Nanobody variants against the bacterial toxin RelE

The surface that this nanobody covered on RelE, the toxin of a bacterial addiction module, spanned a strand near the N-terminus, neighbouring strands and the helices beside them. Everything said here about binding comes from computed structures and predicted outcomes, with nothing measured.

The target sequence: MKYKILFHPQAAREVEKLDNRVKLLVFKQIKKLSLTPGLGHELGNKQGFDLSGYRKIYADKKKLRIIYKFADETIFVQIIAVGKRESMEVYKKAAKRRE

The starting nanobody: EVQLVESGGGVVQPGGSLRLSCAASGFSISLLNLYWYRQAAGIERELIASIDMFGDTNYVDSVKGRFTISRDNSENTMYLQMNSLRAEDTGLYYCAAEIVKGGRPTTYWGQGTLVTVSS

Co-folded model of the target and the binder:
Amino acid sequence: MKYKILFHPQAAREVEKLDNRVKLLVFKQIKKLSLTPGLGHELGNKQGFDLSGYRKIYADKKKLRIIYKFADETIFVQIIAVGKRESMEVYKKAAKRRE
Amino acid sequence: EVQLVESGGGVVQPGGSLRLSCAASGFSISLLNLYWYRQAAGIERELIASIDMFGDTNYVDSVKGRFTISRDNSENTMYLQMNSLRAEDTGLYYCAAEIVKGGRPTTYWGQGTLVTVSS
Repeated sequence: MKYKILFHPQAAREVEKLDNRVKLLVFKQIKKLSLTPGLGHELGNKQGFDLSGYRKIYADKKKLRIIYKFADETIFVQIIAVGKRESMEVYKKAAKRRE
Repeated sequence: EVQLVESGGGVVQPGGSLRLSCAASGFSISLLNLYWYRQAAGIERELIASIDMFGDTNYVDSVKGRFTISRDNSENTMYLQMNSLRAEDTGLYYCAAEIVKGGRPTTYWGQGTLVTVSS
């Protein structure tokens, strides 16, 4: 089964700002999510950011973190935020975008 | 704010061709699922073509082989090339995009562009 990939508008901007080489690496990982959305690690409370129900996967040799969620009944994978793994900013952004 | 504006509709004879455009602003289309719908008088809006972020396309049988959906990410515009037009292709043509807003899938629609195929 193939899940549709949907982007939060700000996550789309984050991907579009990447160099083309890095963007293609992100696309490769997102394509894996369309086939196997359970691939990523489940998240919970991340230092005061409630991300229960969300997951993460890495791209570009684990330099980037992709925050997403999915549900089998909707057959959608929702890309919520993309950012550098070394920073906690991606978790903060994802939490704000729940609204 | 995502805004979608269709253009390129008009009057054309059977067997003719027409190219519709869907220009987006406020958001890049490169990562979106994009759709063309049409609505004939007295009929519900029907999905006729789709293209995803990977370039994979789908068509309903009635347009397959005659219509081609495409995207130009550098111009932030989607197209529908319509060849071998028939009278039954007459209707309002809408572009649509799906995004996540407020944690939920949300569809944005254009205003529609009228295509009339008349002999």

Residues are numbered sequentially along each chain, without an antibody numbering scheme. Each round made one or two replacements in the parent sequence, meaning the best design up to that point, and was judged against it.

Round 1 changed G to F at position 102 and P to V at position 105, both in the binder's CDR3 loop. The glycine had grazed target E99, and the proline had rested on target L6 and F76. The model suggested that the pair left affinity about where it was. Both new residues met the same partners as before, and neither was kept.

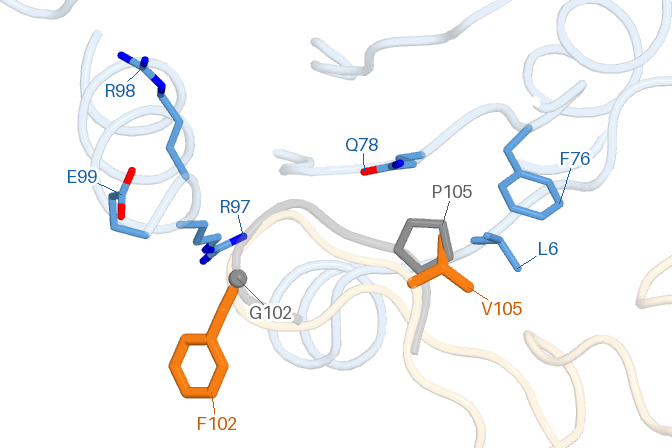
G to F at position 102 and P to V at position 105, with old side chains in gray, new ones in orange and target residues, including L6, F76 and E99, in blue. Each close-up shows one of several predicted models, with close polar atoms joined by dashes; some don't hold up in repeat predictions, and the text doesn't count them.

Round 2 changed M to W at position 53 in CDR2, where the methionine had lain against target I5, F7 and F27. This variant was predicted to bind more tightly and became the parent sequence. Tryptophan kept those partners and reached target I30 and K31 too. Its broad ring probably filled this largely hydrophobic patch better, outweighing the loss of salt bridges from binder D52 and D56 to target K2.

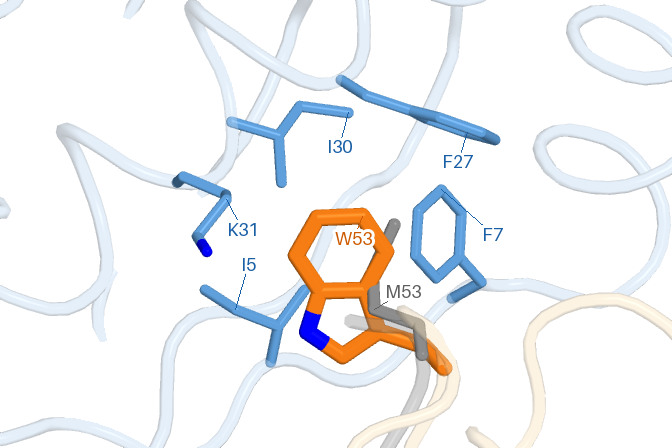
M to W at position 53, with target I5, F7, F27, I30 and K31.

Round 3 changed W to F at position 53, on that same patch. With this replacement, predicted affinity fell, so tryptophan stayed. Phenylalanine missed target K31, which suggested that the reach of the ring mattered as well as its aromatic character.

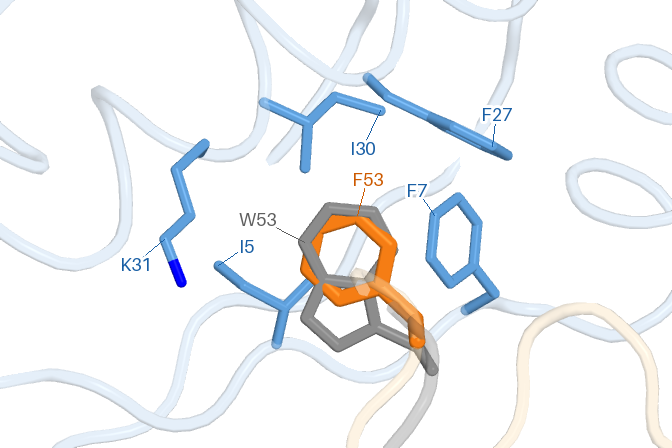
W to F at position 53, with target I5, F7, F27, I30 and K31.

Round 4 changed S to R at position 30 in CDR1, where the serine had hydrogen-bonded to target E16. The model put affinity at about the same level, and serine was retained. Arginine formed a salt bridge with that glutamate, but the cost of desolvating and ordering a long charged side chain may have cancelled the benefit.

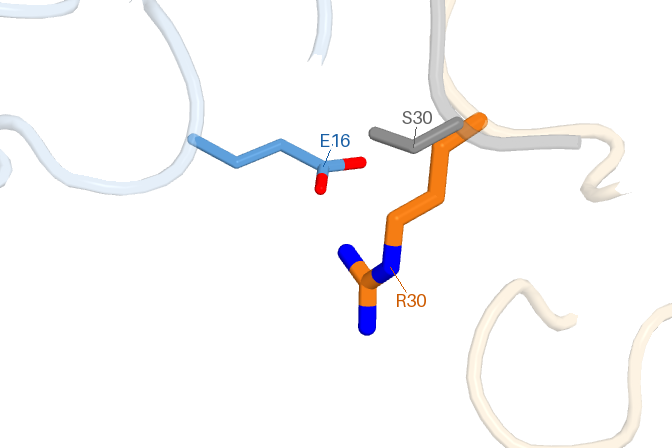
S to R at position 30, with target E16.

Round 5 combined W to Y at position 53 with E to K at position 98 in CDR3. The tryptophan had covered the hydrophobic patch, while the glutamate had touched target L6 and formed a salt bridge with target K4. The pair was predicted to bind more loosely and was dropped. Tyrosine lost target F27 and K31, and lysine lay against target L6 and F76 without the salt bridge. Either replacement could have been responsible.

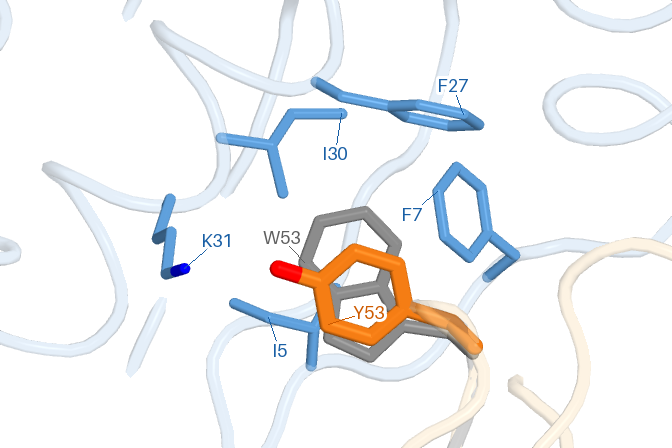
W to Y at position 53, with target I5, F7, F27, I30 and K31.

Round 6 changed V to K at position 100 in CDR3, where the valine had contacted target L6, F7, H8 and Q78. Computed affinity held roughly steady, and valine stayed. Lysine lay along target L6 and F76 and hydrogen-bonded to target Q78, but it also approached the positive charge of target K69, so gains and penalties may have balanced.

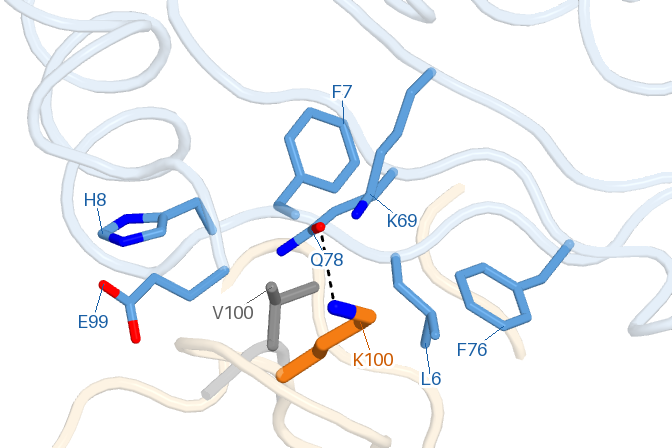
V to K at position 100, with target L6, F7, H8, K69, F76 and Q78.

Round 7 changed G to A at position 103 in CDR3, where the glycine backbone had hydrogen-bonded to target K69 and Q78. The model indicated little change in affinity, and the parent sequence stood. Alanine only brushed those residues and target R98, hinting that the backbone bonds had contributed little on balance.

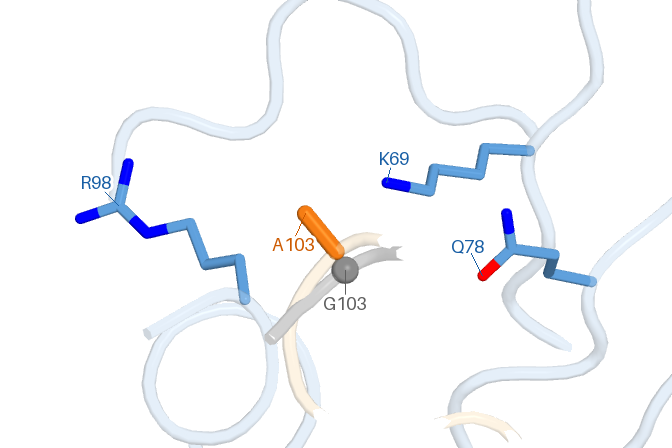
G to A at position 103, with target K69, Q78 and R98.

Round 8 changed N to D at position 33 in CDR1, where the asparagine had hydrogen-bonded to the backbone of target I5. The prediction was for looser binding, so the replacement was set aside. Aspartate made only fleeting contact with target K4 and I5. Lacking an amide hydrogen to donate, it probably gave up the bond and supplied nothing in exchange.

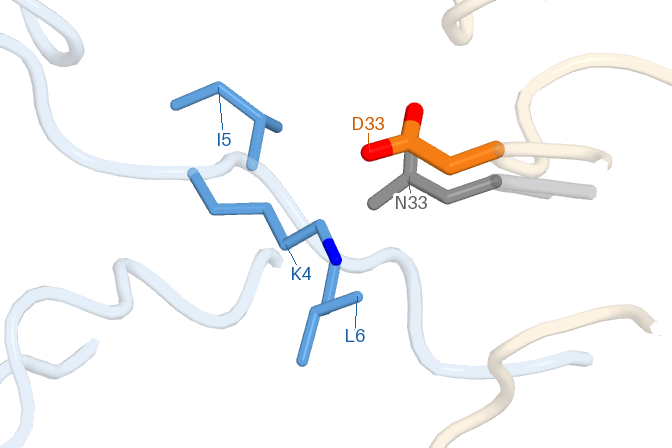
N to D at position 33, with target K4, I5 and L6.

Round 9 changed W to Y at position 53 alone, where tryptophan had spanned target I5, F7, F27, I30 and K31. Modelled affinity dropped, and tryptophan again remained. Like phenylalanine, tyrosine fell short of target K31, supporting the idea that a single ring covered too little of the patch.

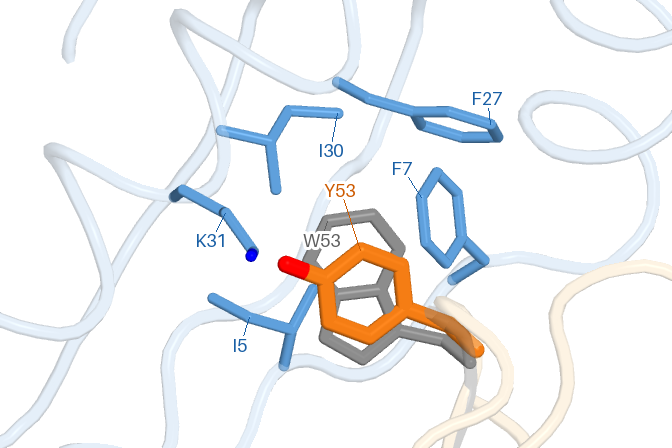
W to Y at position 53, with target I5, F7, F27, I30 and K31.

Round 10 changed R to Y at position 104 in CDR3, where the arginine had only skimmed target Q78. The model suggested essentially unchanged affinity, and arginine was kept. Tyrosine found no lasting partner, as might be expected of a side chain with little part in the interface.

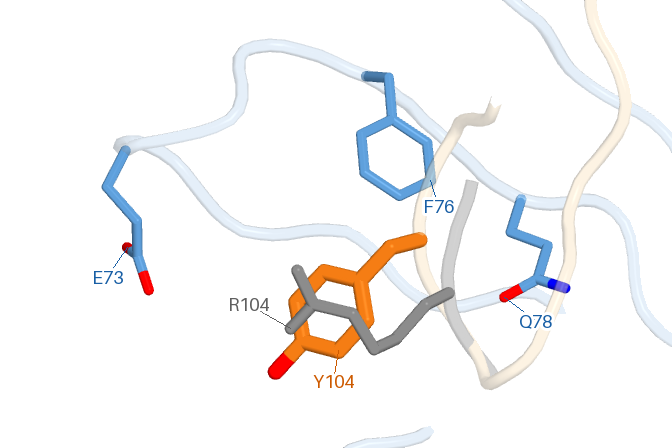
R to Y at position 104, with target E73, F76 and Q78.

Round 11 changed F to L at position 27 in the binder's CDR1, where the phenylalanine had made no consistent target contact. This variant was predicted to bind more tightly and became the parent sequence. Leucine settled against target P9, as did binder I99, and binder V100 gained a backbone-to-backbone hydrogen bond with target F7. The smaller side chain may have let CDR1 and CDR3 sit closer to the target.

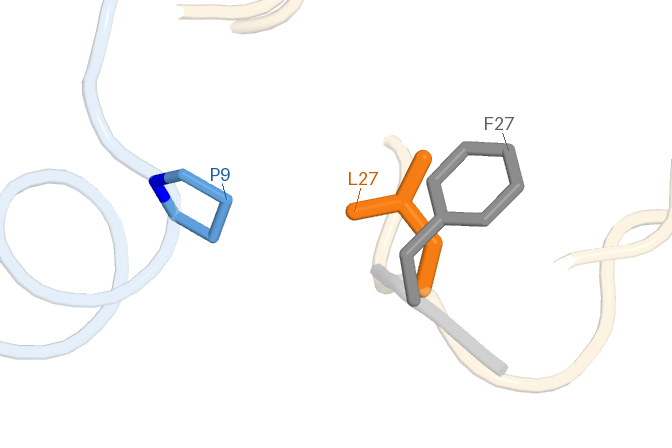
F to L at position 27, with target P9.

Round 12 combined N to Q at position 33 with G to D at position 103. The asparagine had bonded to the backbone of target I5, and the glycine backbone to target K69. With these replacements predicted affinity rose, and both were carried forward. Glutamine traded the hydrogen bond for contact with target K4 and L6. Aspartate kept the backbone bond, hydrogen-bonded to target Y54 and formed salt bridges with target K69 and R98, while the backbone of binder R104 bonded to target Q78. An acid plausibly suited that basic site, but neither replacement was tried alone, so the credit belonged to the pair.

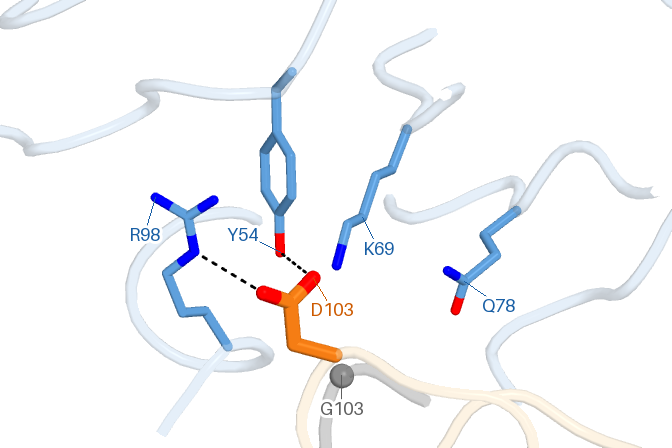
G to D at position 103, with target Y54, K69, Q78 and R98.

Round 13 combined W to I at position 53, on the hydrophobic patch, with P to S at position 105, where proline had rested on target L6 and F76. The model suggested lower affinity, and neither was kept. Isoleucine did not reach target I30 or K31, serine hardly met the proline's partners, and binder S30 lost its hold on target E16. Reduced nonpolar contact at either replaced position could have explained the decline.

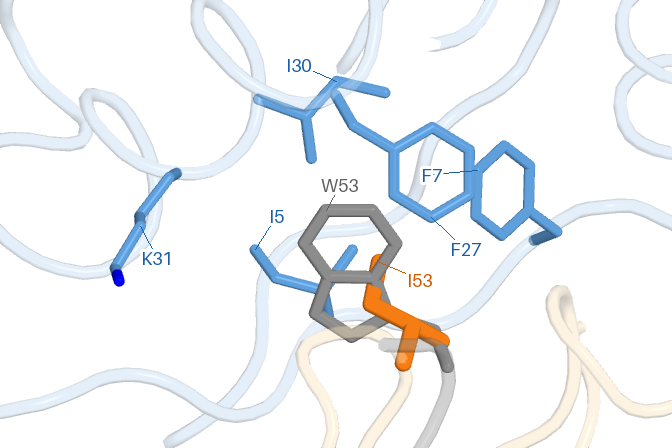
W to I at position 53, with target I5, F7, F27, I30 and K31.

Round 14 changed V to H at position 100, where valine had touched target L6, F7, H8 and Q78. Binding was predicted to be far looser, so valine stayed. Histidine kept the backbone bond to target F7, reached target I80 and hydrogen-bonded to target Q78. However, it no longer packed against target F7, and binder D103 lost target Y54 and its backbone bond to target K69. The rigid ring may have displaced the loop where flexible lysine had been able to adapt.

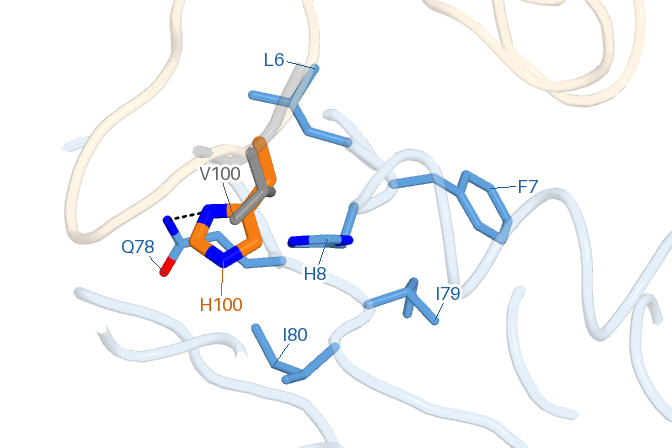
V to H at position 100, with target L6, F7, H8, Q78 and I80.

Round 15 changed I to E at position 99 in CDR3, where isoleucine had leaned on target P9. Computed affinity fell sharply, and the replacement was discarded. Glutamate scarcely reached target F7 and P9, while binder L27 lost target P9, binder Q33 lost target L6, and binder D103 lost its hydrogen bond to target Y54. A charge in this nonpolar spot probably unsettled both CDR1 and CDR3.

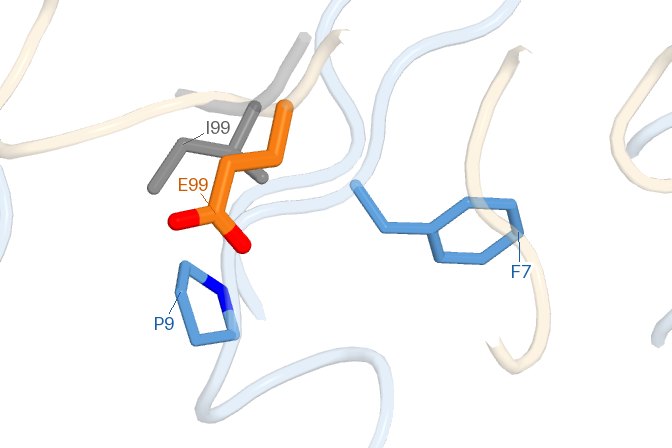
I to E at position 99, with target F7 and P9.

Round 16 changed E to Y at position 98, where glutamate had paired with target K4 and touched target L6. The model suggested much lower affinity, and glutamate was retained. Tyrosine contacted target F76 instead, and binder Q33 and Y35 also lost their interactions with target K4. The salt bridge may have held that lysine in place for its other partners.

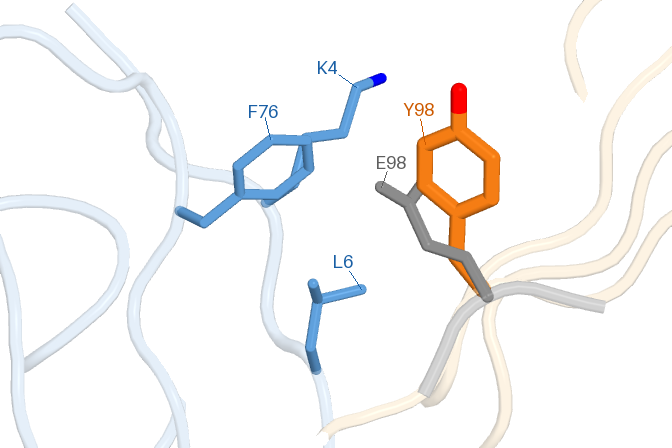
E to Y at position 98, with target K4, L6 and F76.

The best design overall came from round 12 and was predicted to bind far better than the start. It carried F to L at position 27, N to Q at position 33, M to W at position 53 and G to D at position 103.

Its sequence: EVQLVESGGGVVQPGGSLRLSCAASGLSISLLQLYWYRQAAGIERELIASIDWFGDTNYVDSVKGRFTISRDNSENTMYLQMNSLRAEDTGLYYCAAEIVKGDRPTTYWGQGTLVTVSS

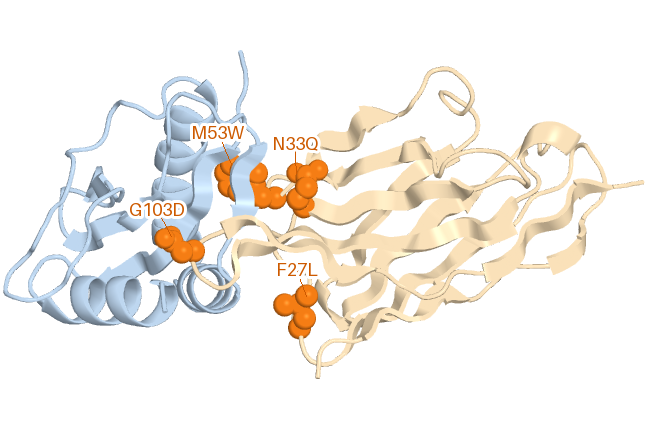
The whole final complex, with the target in pale blue, the binder in pale orange and the side chains that differ from the start as orange spheres.

Taken together, the predictions favored a binder with tryptophan at position 53 to cover target I5, F7, F27, I30 and K31, aliphatic side chains at positions 27 and 99 against target P9, and glutamate at position 98 facing target K4. As a pair, they also favored glutamine at position 33 and aspartate at position 103, the latter beside target Y54, K69 and R98. Valine suited binder position 100, where lysine was tolerated, and the replacements tried at binder positions 30, 102 and 104 made little difference. The predictions argued against smaller side chains at binder position 53 and aspartate at 33, and most strongly against tyrosine at 98, glutamate at 99 and histidine at 100.